The target is a bacterial HicB-like antitoxin of toxin-antitoxin system domain-containing protein.

Target sequence: MATKSYTAIVEREGSGYVALCPELDVASQGDTVESATANLKEAVELFLECADPAEVERRLHTEVFVTRFEAANG

Starting minibinder sequence: SLREKFAKLAQKALGEEEEFREILDKIKKMKTAEEAYDYVKEQYEKGKFGDRQIRVESLLNALEAFKNKEEKQ

Predicted complex (target, then binder):
Amino acid sequence: MATKSYTAIVEREGSGYVALCPELDVASQGDTVESATANLKEAVELFLECADPAEVERRLHTEVFVTRFEAANG
Amino acid sequence: SLREKFAKLAQKALGEEEEFREILDKIKKMKTAEEAYDYVKEQYEKGKFGDRQIRVESLLNALEAFKNKEEKQ
């Protein structure tokens, strides 16, 4: 089966991290950026395995772009 | 099995924080994704997850998708 790339957006939450896959709205957590990302990978794989294919298609954000920009701090 | 898989996904989303331990233990004993969805939604409406909206909304979305697959099987 073909491997598809997904986005991980990781942010600190308390003493740990939360990771979000915006293409599927699946999230995980971990004690480090690396473990949060690994947990997200497993959660996405479980989601794709177990979810109704029609729900996956309905929820899928097929193109996600992450960019950076500058803003004044006031 | 689907039970093991939705329980594992819930563990990945909620982690090992003590405040979620009882909730995770109950999810692990549930037979269907619909039971898990209803339970997690009820706990969310009661404020049991505090301000962890990203993780909880993700879990609810996944469980909803799982229960729809269950209905087709």

All structures and binding outcomes here are computed predictions, not measurements.

Upon K12L, the complex is predicted to form far more readily. In the binder's first helix, K12 makes a salt bridge with target E42 and a hydrogen bond with N39. Leucine gives up both, but still rests against these residues, reaches target A43, and adds a backbone hydrogen bond to S28 beside those with Q29. Binder L9 loses contact with target F47. The site appears to favor nonpolar packing over a charge pair, and K12L becomes the baseline.

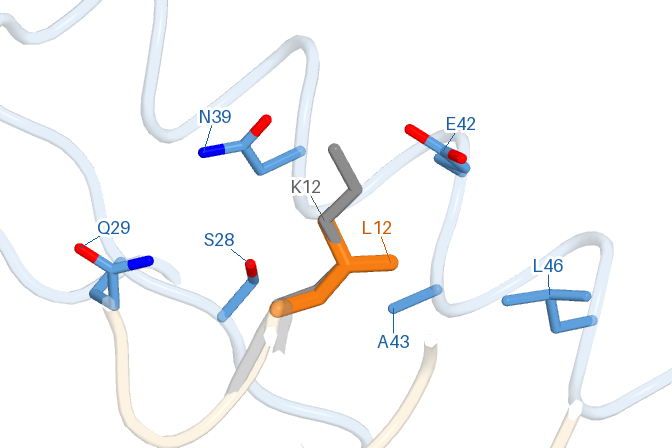
K12L beside target S28, Q29, N39, E42, A43 and L46, with the old side chain gray, the new one orange and target residues blue. Here and below, any dashes link polar atoms that lie close in one sampled model; the description keeps to bonds found in a majority of the models.

In predicted binding, the L12M/L14T/F66V design is severely impaired. Baseline F66 lies against target F47, C50 and A51, whereas L14 only grazes target Q29. The new design cannot be placed reliably. Disturbing the nonpolar contacts at binder positions 12 and 66 is a plausible cause, but no single change is isolated.

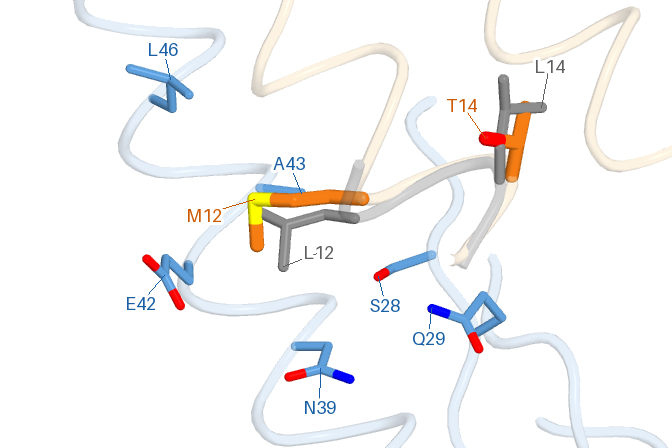
L12M and L14T with target S28, Q29, N39, E42, A43 and L46.

Modelled engagement of the target by the K48E design is essentially unchanged. Neither residue at this loop position makes lasting contact with the target, which probably explains why charge reversal is tolerated. The change is not kept.

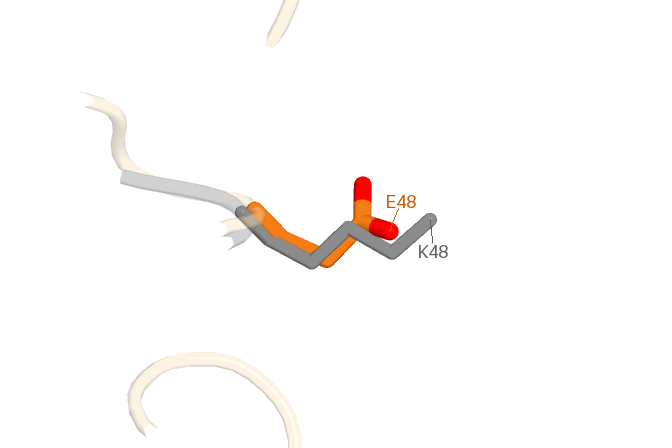
K48E, with no target residue near enough to draw.

Against the target, R55K makes for a far worse predicted binder. In the binder's fourth helix, lysine retains arginine's salt bridge with target E13 and its packing against V18 and Q29. Binder L12 loses its backbone hydrogen bond to target S28, but the contacts do not readily explain so large a decline.

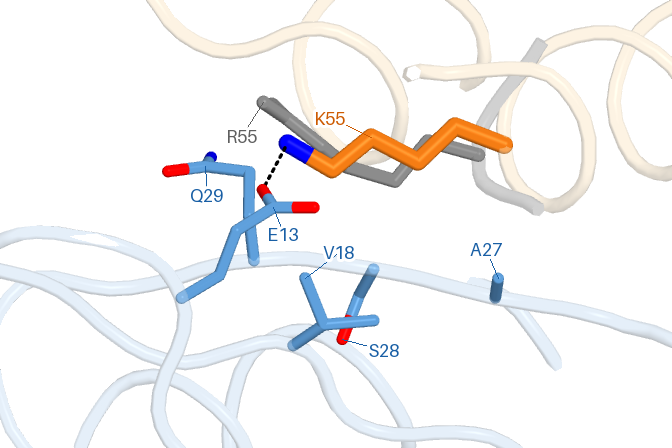
R55K with target E13, V18, A27, S28 and Q29.

With N61A, the complex is expected to form about as readily as before. N61, in the fourth helix, touches target R59 and makes a backbone hydrogen bond to it, while alanine only brushes it. These contacts seem to contribute little, and the baseline stands.

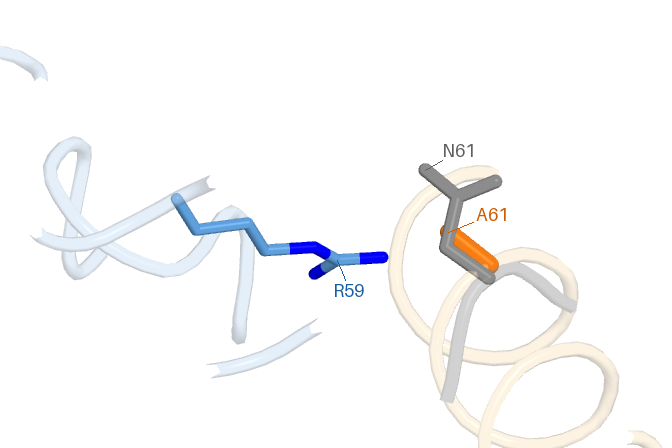
N61A beside target R59.

Computed binding of the L14K design is greatly impaired. L14, in the first helix, has only marginal contact with target Q29, yet lysine leaves the binder without a dependable docking position. The interface does not explain this; leucine may instead support the binder's own fold.

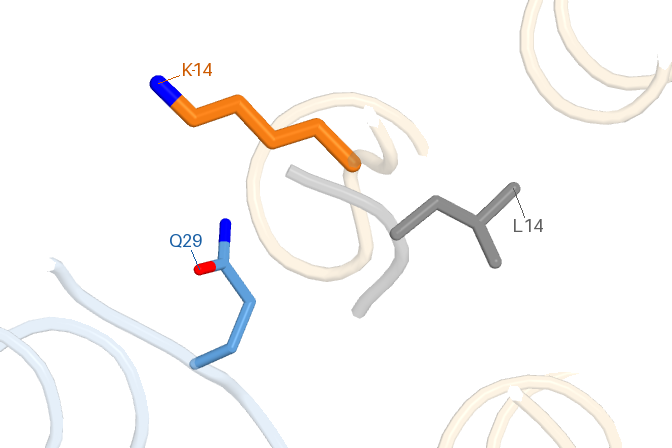
L14K beside target Q29.

Predicted engagement by the L2V design stays near the baseline. L2, early in the first helix, rests on target C50, which the shorter valine does not consistently reach. The contact appears dispensable, although L2 is retained.

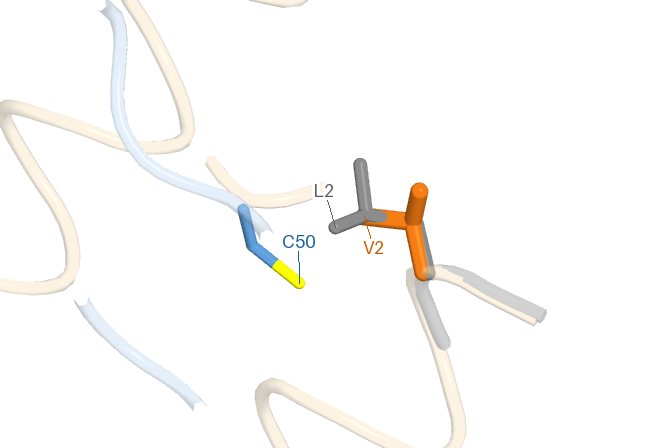
L2V beside target C50.

L12A/G15T/R55P yields a much poorer binder in the prediction, with no well-defined placement. Alanine removes most of the side chain that meets target N39, E42 and A43, and proline cannot pair with target E13 and may distort the fourth helix. Threonine also replaces a flexible loop glycine near target Q29. Any of these could contribute.

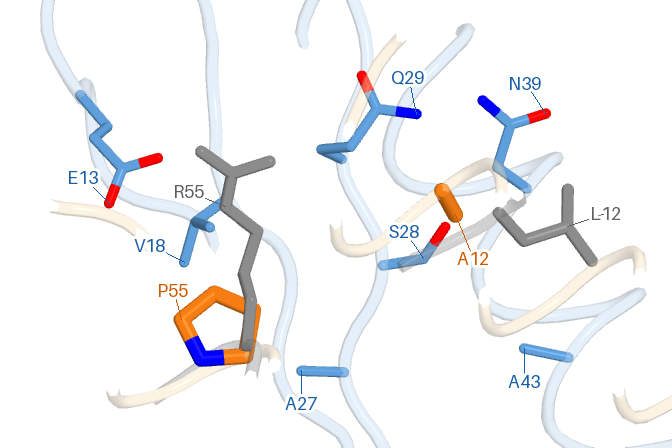
L12A and R55P laid onto the baseline pose, with target E13, V18, A27, S28, Q29, N39 and A43.

Upon R55N, the modelled complex forms about as readily. Asparagine gives up the salt bridge with target E13, instead touching A27 and hydrogen bonding to the S28 backbone. Nearby, binder R52 reaches target Q29, binder D51 approaches the like-charged E13, and binder S58 leaves target A27 while altering its bond to D25. Rearrangement may compensate for the lost bridge; given R55K, charge alone does not explain this position. The baseline keeps R55.

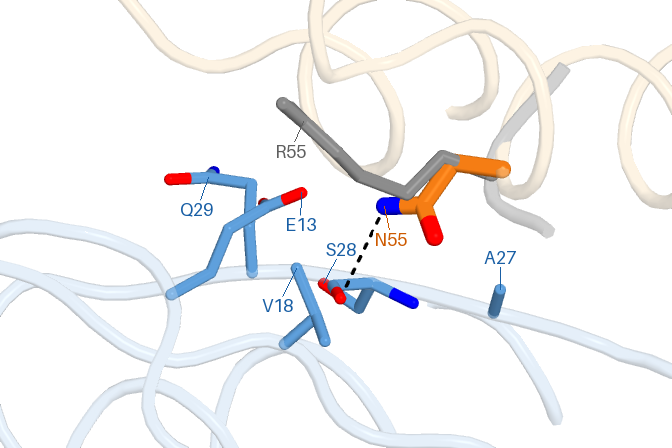
R55N with target E13, V18, A27, S28 and Q29.

Binding of the K5R/L12S/K69F design is predicted to be sharply impaired. In the baseline, K5 pairs with target E49 and K69 bonds to its backbone, but no reliable arrangement emerges for the new design. Putting a small polar serine in the L12 site is a likely liability, though this design cannot separate the three changes.

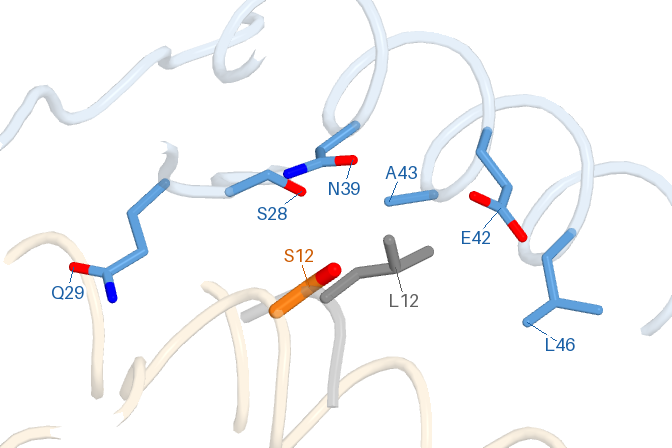
L12S with target S28, Q29, N39, E42, A43 and L46.

Computed engagement wanes with K5H. Histidine keeps the first helix in contact with target L46 and C50 but loses both the packing and the salt bridge with E49. Being shorter and mostly uncharged, it presumably cannot replace lysine against this acidic residue.

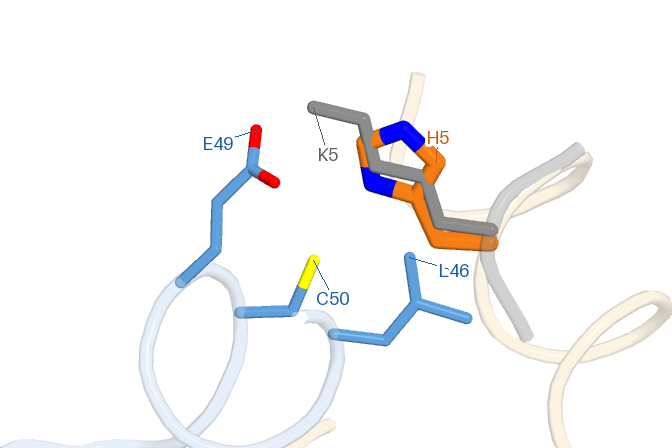
K5H with target L46, E49 and C50.

Against the target, D51S/Q53E/N61S makes for a better predicted binder. S61 keeps the backbone hydrogen bond to target R59 and adds side-chain bonds to D25 and R59. Binder S58 and N68 lose hydrogen bonds to the target's D25 backbone and E55, respectively. Binder positions 51 and 53 make no stable target contact before or after, so the S61 hydroxyl is the most visible explanation, although its effect is not isolated. All three changes enter the baseline.

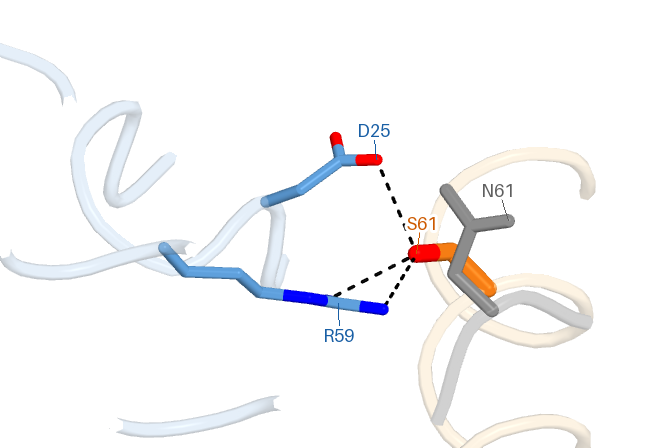
N61S with target D25 and R59.

With K69F alone, the complex is predicted to form more readily. In the fourth helix, phenylalanine gives up lysine's hydrogen bond to the target E49 backbone but extends its packing from A51 and D52 to C50 and P53. A broad ring seems to suit this surface, suggesting that the earlier K5R/L12S/K69F decline involves the other two changes. K69F is carried forward.

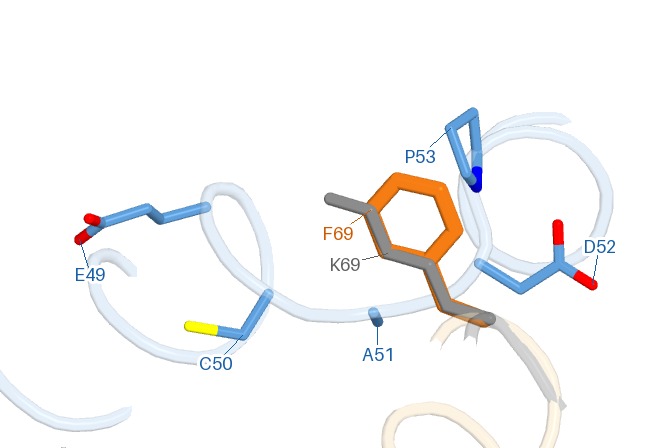
K69F with target E49, C50, A51, D52 and P53.

In modelled binding, the A65G design is about unchanged. Glycine loses alanine's packing against target F47, A51 and E55 but preserves the backbone hydrogen bond with D52. The methyl group apparently adds little, and the change is not adopted.

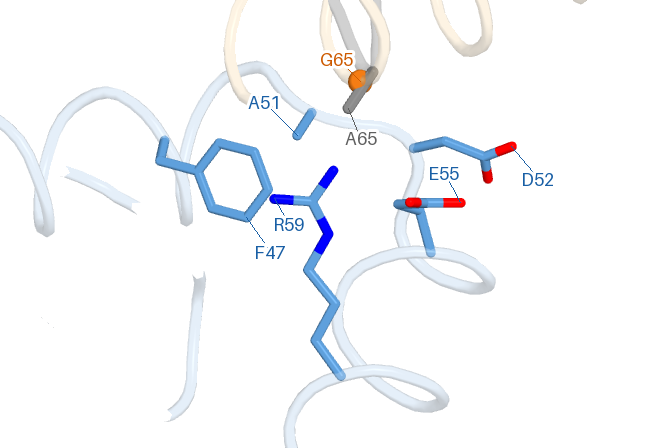
A65G with target F47, A51, D52, E55 and R59.

Engagement by the K8H design is expected to weaken. Histidine, in the first helix, still touches target L46, but replaces lysine's salt bridge to E42 with a hydrogen bond and packing. Binder F69 also loses contact with target C50. As at binder position 5, a long, positively charged side chain seems preferable.

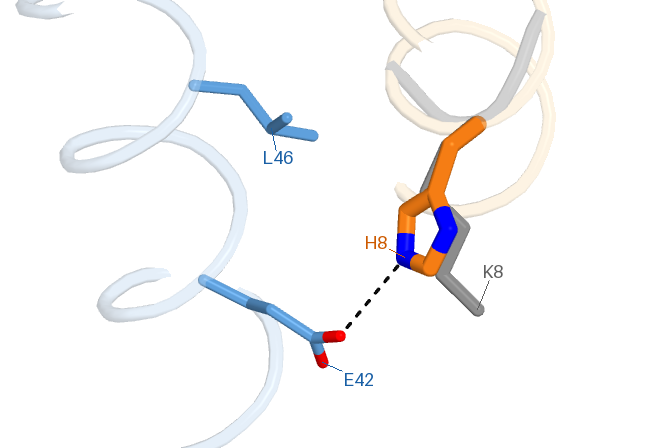
K8H with target E42 and L46.

E64K makes for a comparable predicted binder. Although E64 pairs with target R59 in the starting design, it has no persistent target contact in the current baseline, and lysine gains none. This fits the neutral outcome, and E64 stays.

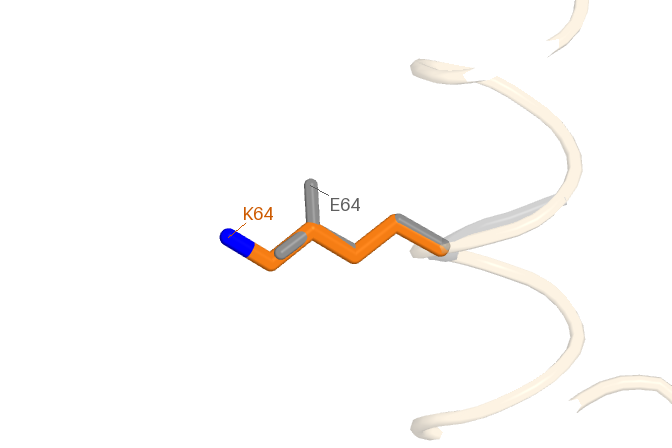
E64K, with no target residue near enough to draw.

Upon A13G/R55I/N68I, the computed complex forms less readily. I55 packs against target V18, S28 and Q29 without the E13 salt bridge, I68 gains packing against target D52 and E55, and G13 remains peripheral. Elsewhere, binder L12 loses its backbone-to-backbone bond with target Q29, S61 its bond to target D25, and A65 its contact with target F47. These scattered losses may outweigh the gains, but cannot be assigned to one change.

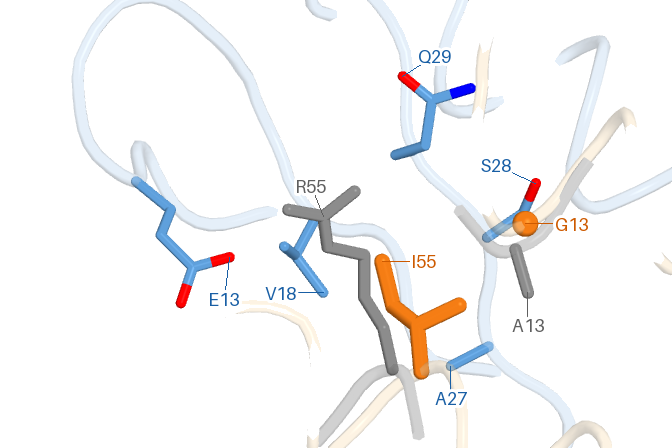
R55I and A13G with target E13, V18, A27, S28 and Q29.

Predicted binding of the L2K design is much the same as the baseline's. Like valine, lysine drops the contact with target C50 at no evident cost, again suggesting a permissive position. The change is not kept.

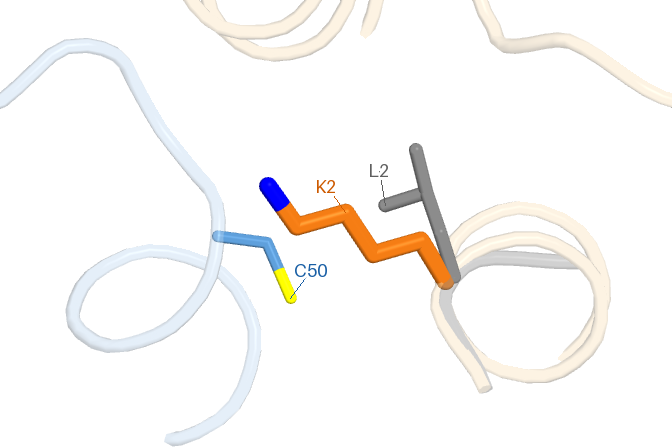
L2K beside target C50.

Modelled engagement by the L9W/R55F/F69R design falls steeply, and its position on the target is uncertain. Tryptophan may crowd the site where L9 meets target A43, phenylalanine cannot form the bridge to target E13, and arginine replaces the ring covering target C50 to P53. Their separate effects are unresolved.

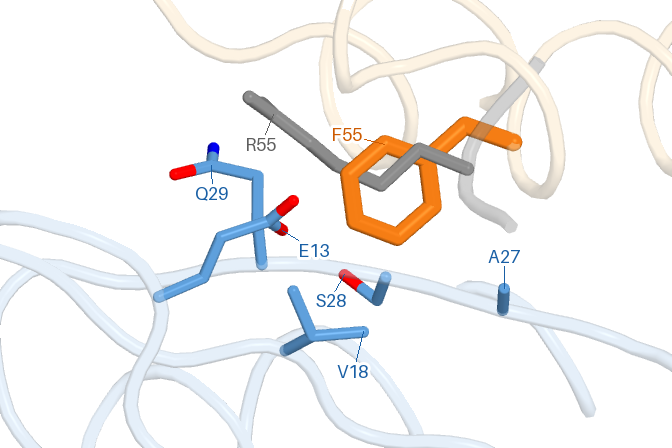
R55F with target E13, V18, A27, S28 and Q29.

The best design overall carries K12L/D51S/Q53E/N61S/K69F. It is predicted to bind far better than the starting design, through a confidently modelled interface.

Final sequence: SLREKFAKLAQLALGEEEEFREILDKIKKMKTAEEAYDYVKEQYEKGKFGSREIRVESLLSALEAFKNFEEKQ

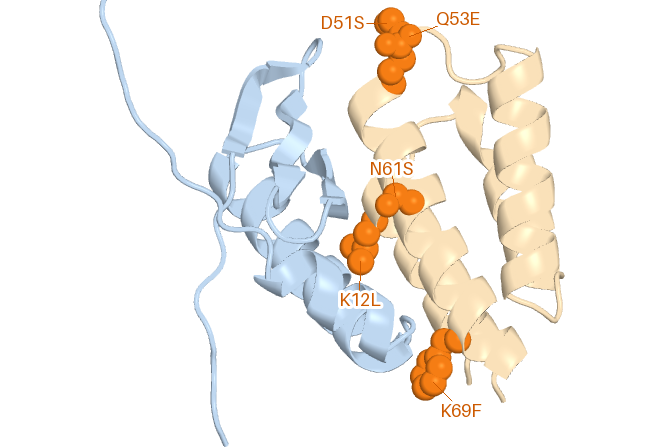
The final complex, with the target pale blue, the binder pale orange and side chains that differ from the start as orange spheres.

The predictions favor a binder that meets this target through its first and fourth helices, with nonpolar packing flanked by charge pairs. The clearest preferences are leucine at position 12, against target N39, E42 and A43, and phenylalanine at 69, across target C50 to P53. Lysines at 5 and 8 suit target E49 and E42 better than histidines do. Serine at 61 links target D25 and R59, although its benefit is seen only together with D51S/Q53E. Binder A62 and F66 cover target F47, but neither is tested alone. Position 55 accepts arginine or asparagine, while 2, 48, 64 and 65 tolerate the changes tried. The predictions argue against lysine at 14 or 55 and, less specifically, against the combined changes that replace L12 or put proline or a hydrophobic side chain at 55.